The target is a bacterial glutaredoxin-related protein, with the sequence: MIRIYGMSTCPDCMSVEEQVKGDSRYEVIDIGEHIRNLKEFMHLRDQSPVFDEAKRSGAVGIPCFVLEDGTVTLNPEDAGLHARPEEEGPSCSLDGKGC

The site is a helical stretch of its surface and the loops nearby. The design set against it is an 82-residue minibinder, which starts as: GKEEEELIKKFKEIAKKYFKEIRGENVDDYDLEIEEILNFSSDKKLGIFFVKVKDERYAFALINGELLVYKKEEDGDYERIN

This is the structural model for those sequences.
Amino acid sequence: MIRIYGMSTCPDCMSVEEQVKGDSRYEVIDIGEHIRNLKEFMHLRDQSPVFDEAKRSGAVGIPCFVLEDGTVTLNPEDAGLHARPEEEGPSCSLDGKGC
Amino acid sequence: GKEEEELIKKFKEIAKKYFKEIRGENVDDYDLEIEEILNFSSDKKLGIFFVKVKDERYAFALINGELLVYKKEEDGDYERIN
């Protein structure tokens, strides 16, 4: 089972949560829902070098994926998921798509 | 130490502000005790501190500047209240 640490206020986390909805291969762990989840994530974040860049840039480092073999990664493609598409502006196209 | 004392003061102010602004309660400094501080990361993006107000216990978490507040219930579990 792949674990996904995230928060409902994070757009990237919402994207991966939607992708895995109803999929028993994944467990979504909301780090804001229970104190025990936050403690687990903080310990993971303190122990893994994958968070080094996130820490330098001032990011929390979510969504975070822990694969079945214990590999920690911040890249959803390593967990068989897709990154959230870059937001399209509220542009109207000449082909008649709405705003 | 001095750093711990400064953190305790800061966390008391955060908790008192929450109770005043969100709950409409003026909590006396003597009625509020910081019971435990779980490490803030070196970049200060995450941290948890535990607060006792009279006979009630709360946990406060700071995540990327957001304040999450939990109240300890009768069953011993913390329930999100904000």

All structures and outcomes here are computed, so a gain or loss in binding is a prediction and not a measurement.

In the starting model, the binder's sheet lies across Ile35, Leu38 and Met42 of the target helix. Binder Leu46, Ile48 and Ile63 supply aliphatic contacts, while Tyr70 and Arg80 hydrogen-bond to the backbone of target Gly32. Each mutant is compared with the template, the best design up to that point. Edits always refer to binder residues.

The first mutant carries I14V and L46I, and the modelled interaction is essentially unchanged. Position 14, in the binder's first helix, makes no lasting contact with the target as either residue. On strand 2, Leu46 lies against target Arg45 and Val60, whereas Ile46 keeps Arg45 and exchanges Val60 for Leu38, Phe41 and Met42. One hydrophobic fit appears to replace another of similar value, and the template stays as it is.

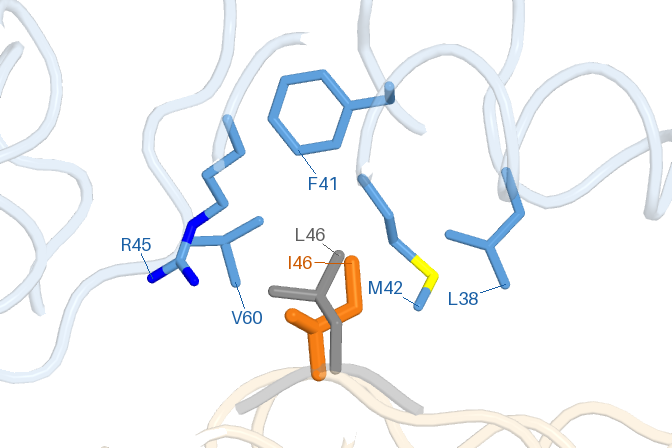
L46I beside target Leu38, Phe41, Met42, Arg45 and Val60, with the old side chain in gray, the new one in orange and target residues in blue. Each close-up shows one of several predicted models, with close polar atoms joined by dashes; only those that persist from model to model count as bonds in the text.

With G47A and Y70I, the modelled interaction gets weaker. Gly47, on strand 2, only grazes target Met42, and alanine makes no consistent contact. Ile70, on strand 4, touches target Ile35 and Met42 but has no hydroxyl to maintain the tyrosine's hydrogen bond to Gly32. The binder also sits differently on the target, and the loss cannot be assigned to either edit alone.

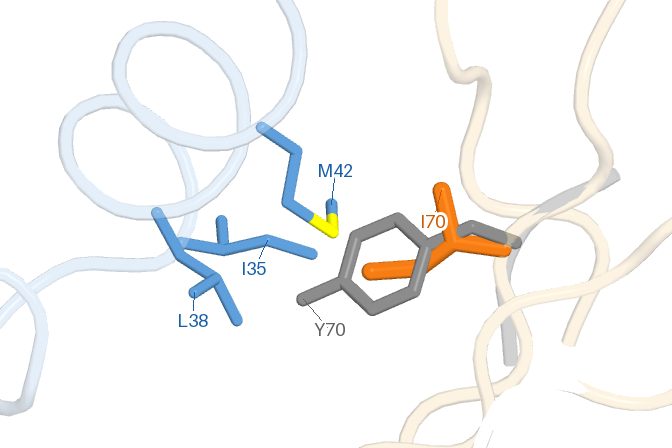
Y70I near target Ile35, Leu38 and Met42, with the old binder superimposed on the new pose.

Combining I48Q and I63M makes the modelled interaction much weaker. In the template, Ile48 on strand 2 meets target Ile35, Leu38 and Met42, and Ile63 on strand 3 meets Met7, Ile31 and Leu38. The mutant cannot be placed reliably, so its contacts are unknown. A polar amide and a longer, flexible side chain may together disrupt this hydrophobic patch.

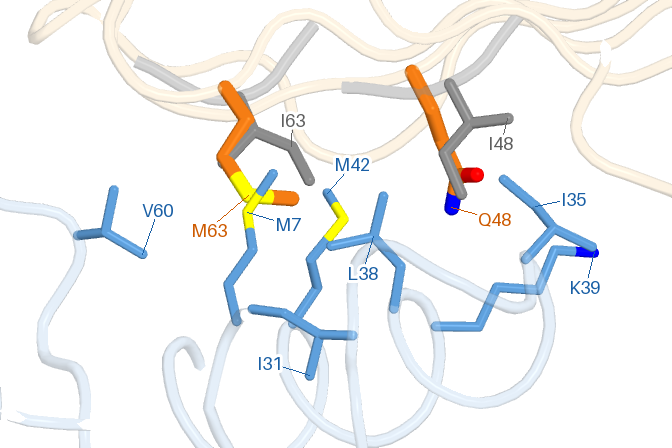
I48Q and I63M among target Met7, Ile31, Ile35, Leu38, Met42 and Val60.

Y70W alone leaves the modelled interaction about level. The indole stays against target Ile35 and hydrogen-bonds to the backbone of Glu33 in place of Gly32. Binder Ile48 gains a contact with target Lys39, while binder Leu46 and Leu68 lose theirs with Val60 and Gly32, respectively. These changes seem to balance, and the template keeps its tyrosine.

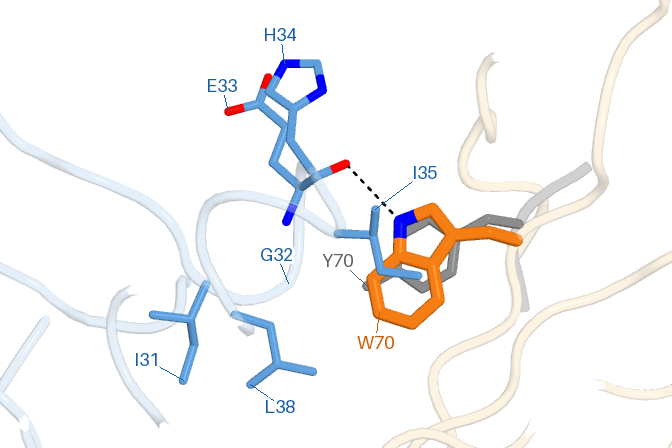
Y70W beside target Gly32, Glu33, His34 and Ile35.

The loop edits D28K and D43E weaken the modelled interaction. Position 28 has no stable contact before or after its charge is reversed. Asp43 brushes target Lys55, and the longer glutamate also brushes Arg45, without forming a salt bridge to either. Binder Leu46 loses target Val60, but that also happens in the neutral Y70W mutant, so the contacts give no clear cause.

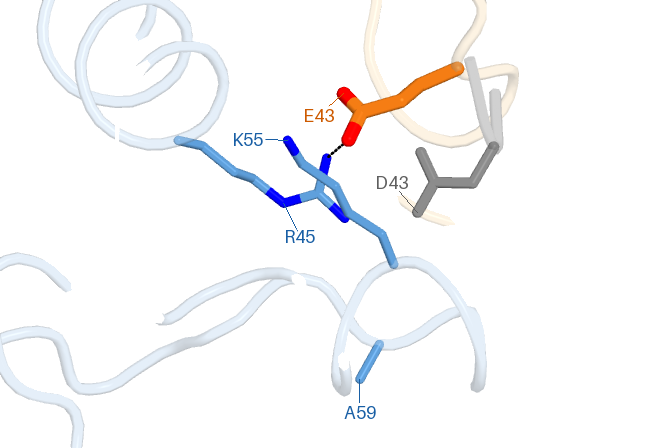
D43E with target Arg45, Lys55 and Ala59.

For K45Y with R80W, the modelled interaction is weaker than the template's. Tyr45 rests against target Gly58, as the loop lysine does. On strand 5, Trp80 gives up the arginine's hydrogen bond to the Gly32 backbone and only skims target Glu33. Binder Leu46 again loses target Val60. The missing hydrogen bond is a plausible cause, although this pair does not isolate it.

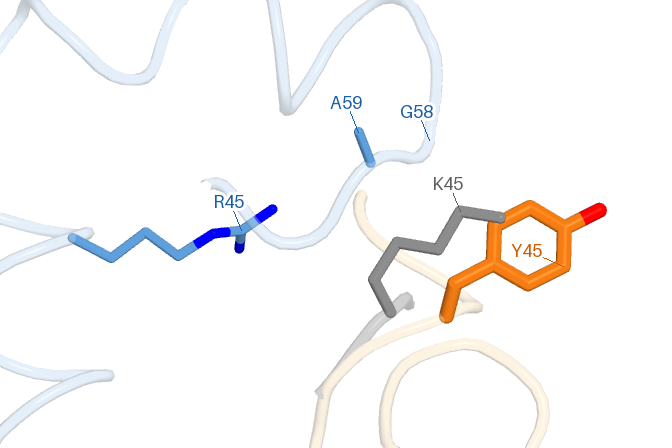
K45Y with target Arg45, Gly58 and Ala59.

The single edit I48K gives a weaker modelled interaction. Lysine retains target Ile35 but loses Leu38 and Met42. A flexible, charged side chain is probably a poor substitute for isoleucine on this nonpolar face of the helix.

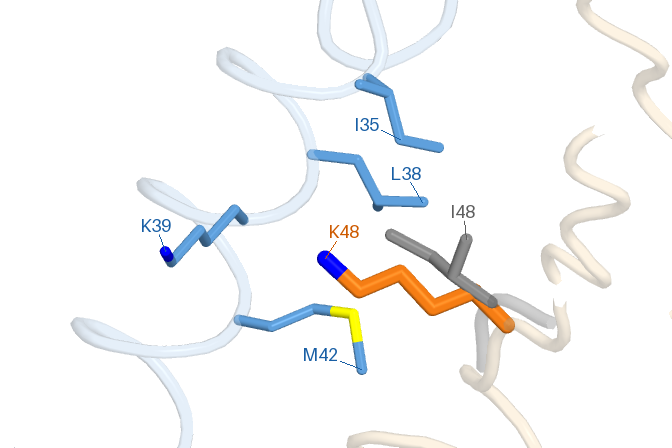
I48K facing target Ile35, Leu38, Lys39 and Met42.

When K45E accompanies I48Q, the modelled interaction weakens sharply. Glu45 leaves target Gly58 and forms a salt bridge with Lys97, near the target's C-terminus. Gln48, like lysine at that position, keeps only Ile35. The new ion pair does not rescue the mutant, and the result is consistent with a need for hydrophobic contact at position 48, though K45E may contribute to the loss.

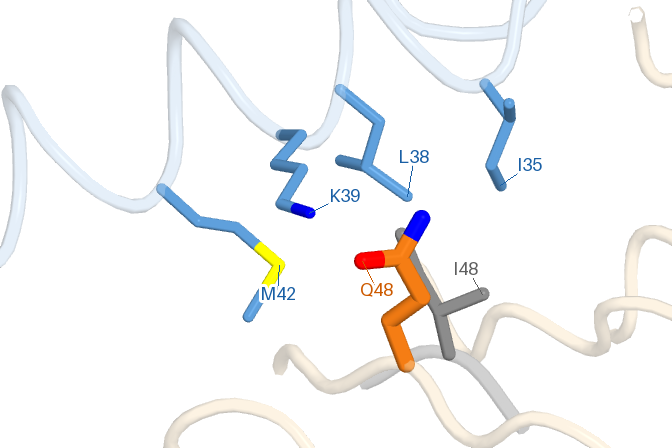
I48Q facing target Ile35, Leu38, Lys39 and Met42.

D43N and I63V together make the modelled interaction stronger. The neutral Asn43 lightly touches target Gly58 as well as Lys55. Val63 keeps target Met7 and Leu38 and trades Ile31 for Val60, and binder Phe50 now reaches target Ile35. The smaller branched residue may let the sheet settle more closely on the helix, but the two edits are not tested separately. Both are carried forward in the new template.

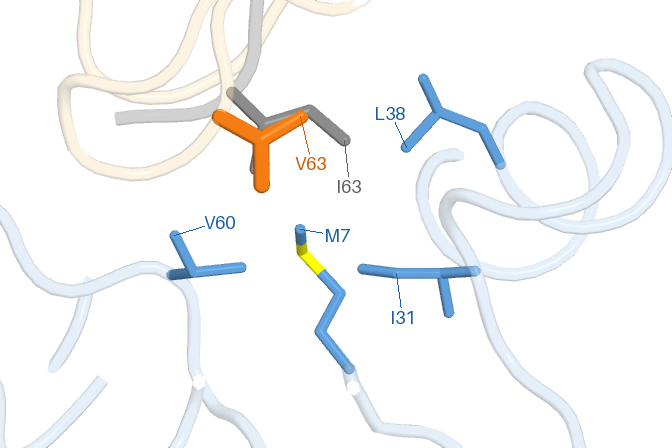
I63V among target Met7, Ile31, Leu38 and Val60.

On this template, Y70W weakens the modelled interaction. Both rings lie against target His34 and Ile35, but tryptophan loses the hydrogen bond to Gly32 and makes no replacement of its own. A new backbone hydrogen bond between binder Tyr78 and target His34 apparently does not compensate. An edit that is neutral in one background can thus be costly in a close relative.

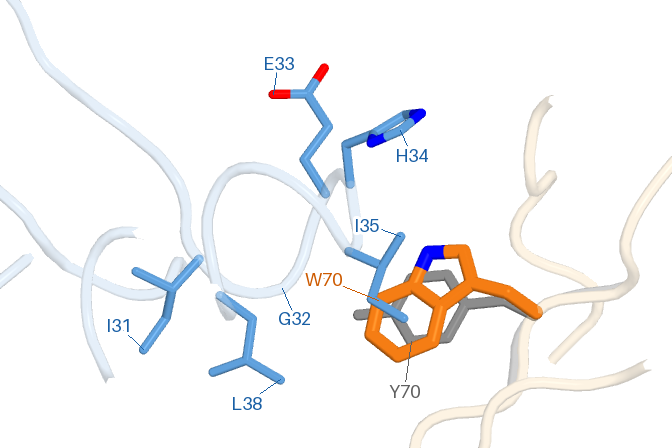
Y70W with target Ile31, Gly32, Glu33, His34 and Ile35.

With K44L, the modelled interaction gets stronger. Neither residue at this loop position holds a contact with the target. Its neighbour Asn43, however, gains a hydrogen bond to the backbone of target Gly58, while binder Lys45 loses Gly58 and binder Val63 loses target Val60. The benefit is presumably indirect, perhaps through a change in how the loop sits. Leu44 joins Asn43 and Val63 in the template.

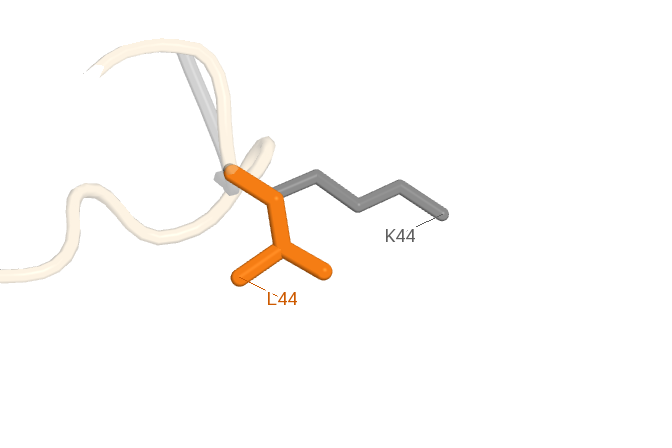
K44L, with no target residue near enough to be drawn.

Y70W in the Leu44 background gives a weaker modelled interaction. Tryptophan preserves the contacts with target His34 and Ile35 and hydrogen-bonds to the Glu33 backbone instead of Gly32. Binder Glu66 also gains a hydrogen bond to target Thr9. The tyrosine's link to Gly32 seems to be worth more here than these replacements, although the contacts do not show why the same exchange is tolerated in the starting design.

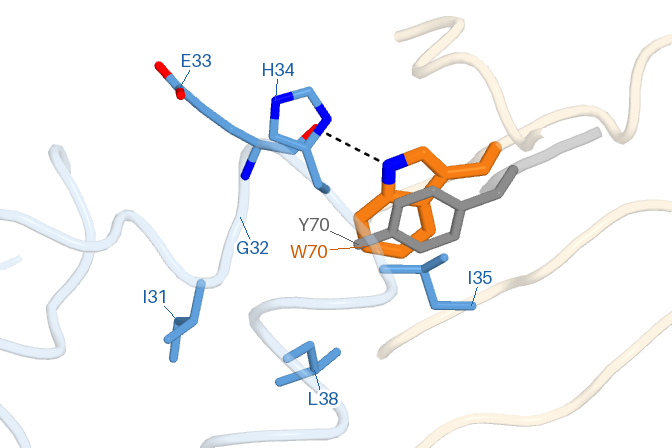
Y70W next to target Gly32, Glu33, His34, Ile35 and Leu38.

The modelled interaction also weakens with Y78V, on strand 5. Valine still touches target Ile35, and binder Val63 regains target Val60, so no lost contact accounts for the result. The small side chain may simply cover less of Ile35 than the aromatic ring does.

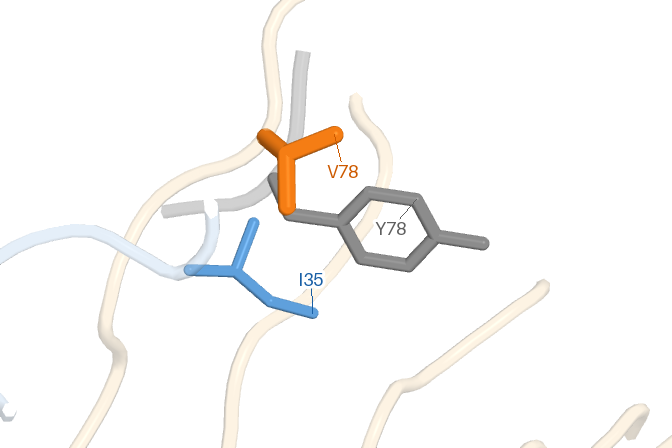
Y78V against target Ile35.

Pairing Y70W with K72Q yields a weaker modelled interaction. Position 72, on strand 4, does not engage the target as lysine or glutamine. Trp70 remains against target His34 and Ile35 without the hydrogen bond to Gly32. Since Y70W is unfavorable by itself on this template, it may be enough to explain the outcome.

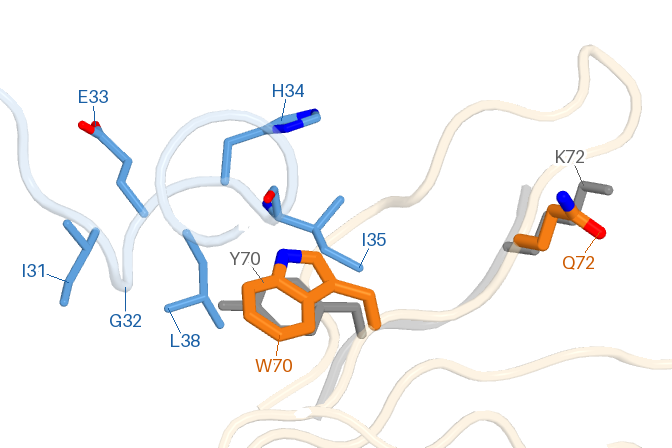
Y70W and K72Q, shown with target Gly32, Glu33, His34 and Ile35.

R80A makes the modelled interaction far weaker. Arginine hydrogen-bonds to the backbone of target Gly32, whereas alanine is too short to keep any contact. This single edit suggests that the arginine is a major anchor, in agreement with the loss seen in the Trp80 mutant.

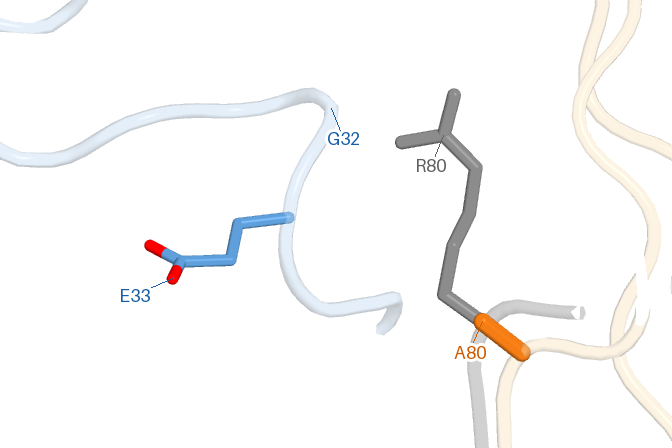
R80A near target Gly32 and Glu33.

With I48Y and D77I, the modelled interaction is greatly weakened. Tyr48 keeps target Ile35, Leu38 and Met42 and adds Lys39, while the binder's contact with target Ile35 shifts from Phe50 to Ala59. On strand 5, Ile77 loses the aspartate's hydrogen bond to target His34 and makes no contact in return. Crowding by the larger ring, the lost hydrogen bond, or both could be responsible.

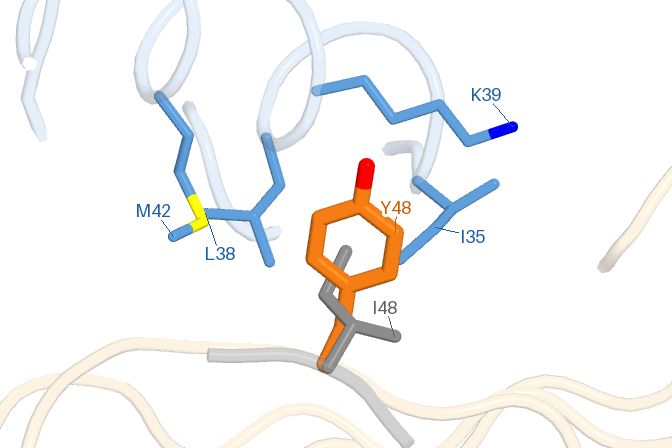
I48Y facing target Ile35, Leu38, Lys39 and Met42.

The best design overall carries D43N, K44L and I63V. Its modelled interaction is much stronger than that of the starting design, and its interface is predicted with confidence. Its sequence is: GKEEEELIKKFKEIAKKYFKEIRGENVDDYDLEIEEILNFSSNLKLGIFFVKVKDERYAFALVNGELLVYKKEEDGDYERIN

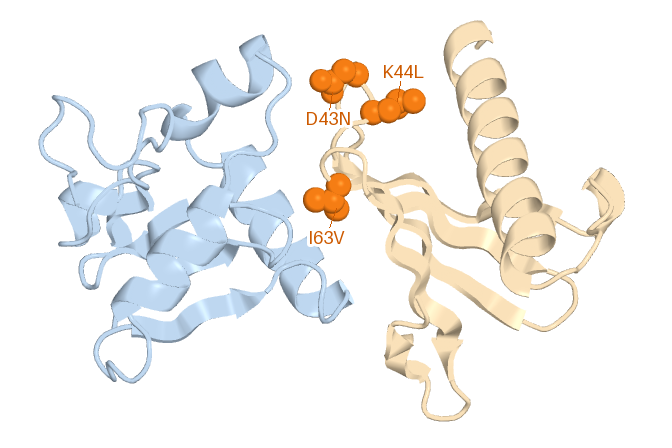
The final complex, with the target in pale blue, the binder in pale orange and the side chains that differ from the start as orange spheres.

The predictions favor a binder that covers the target's Ile35, Leu38 and Met42 with hydrophobic side chains. Binder Ile48 meets all three, with Phe50 and Tyr78 also on Ile35. Leucine serves at position 46, and isoleucine does about as well in the starting background. Val63, beside target Met7 and Leu38, is favored in combination with Asn43.

Around this patch, the predictions favor hydrogen bonds to the target's loops. Binder Tyr70 and Arg80 both engage the Gly32 backbone, and Asn43 reaches the Gly58 backbone once position 44 is leucine. Binder Asp77 bonds to target His34, although its contribution is not isolated.

The changes to avoid, on these predictions, are a charged or polar residue at position 48, a small one in place of Tyr78, tryptophan at position 70 in the improved designs, and the removal of Arg80. Added bulk or an extra salt bridge is no assurance of stronger predicted binding when an existing hydrophobic contact or hydrogen bond is given up.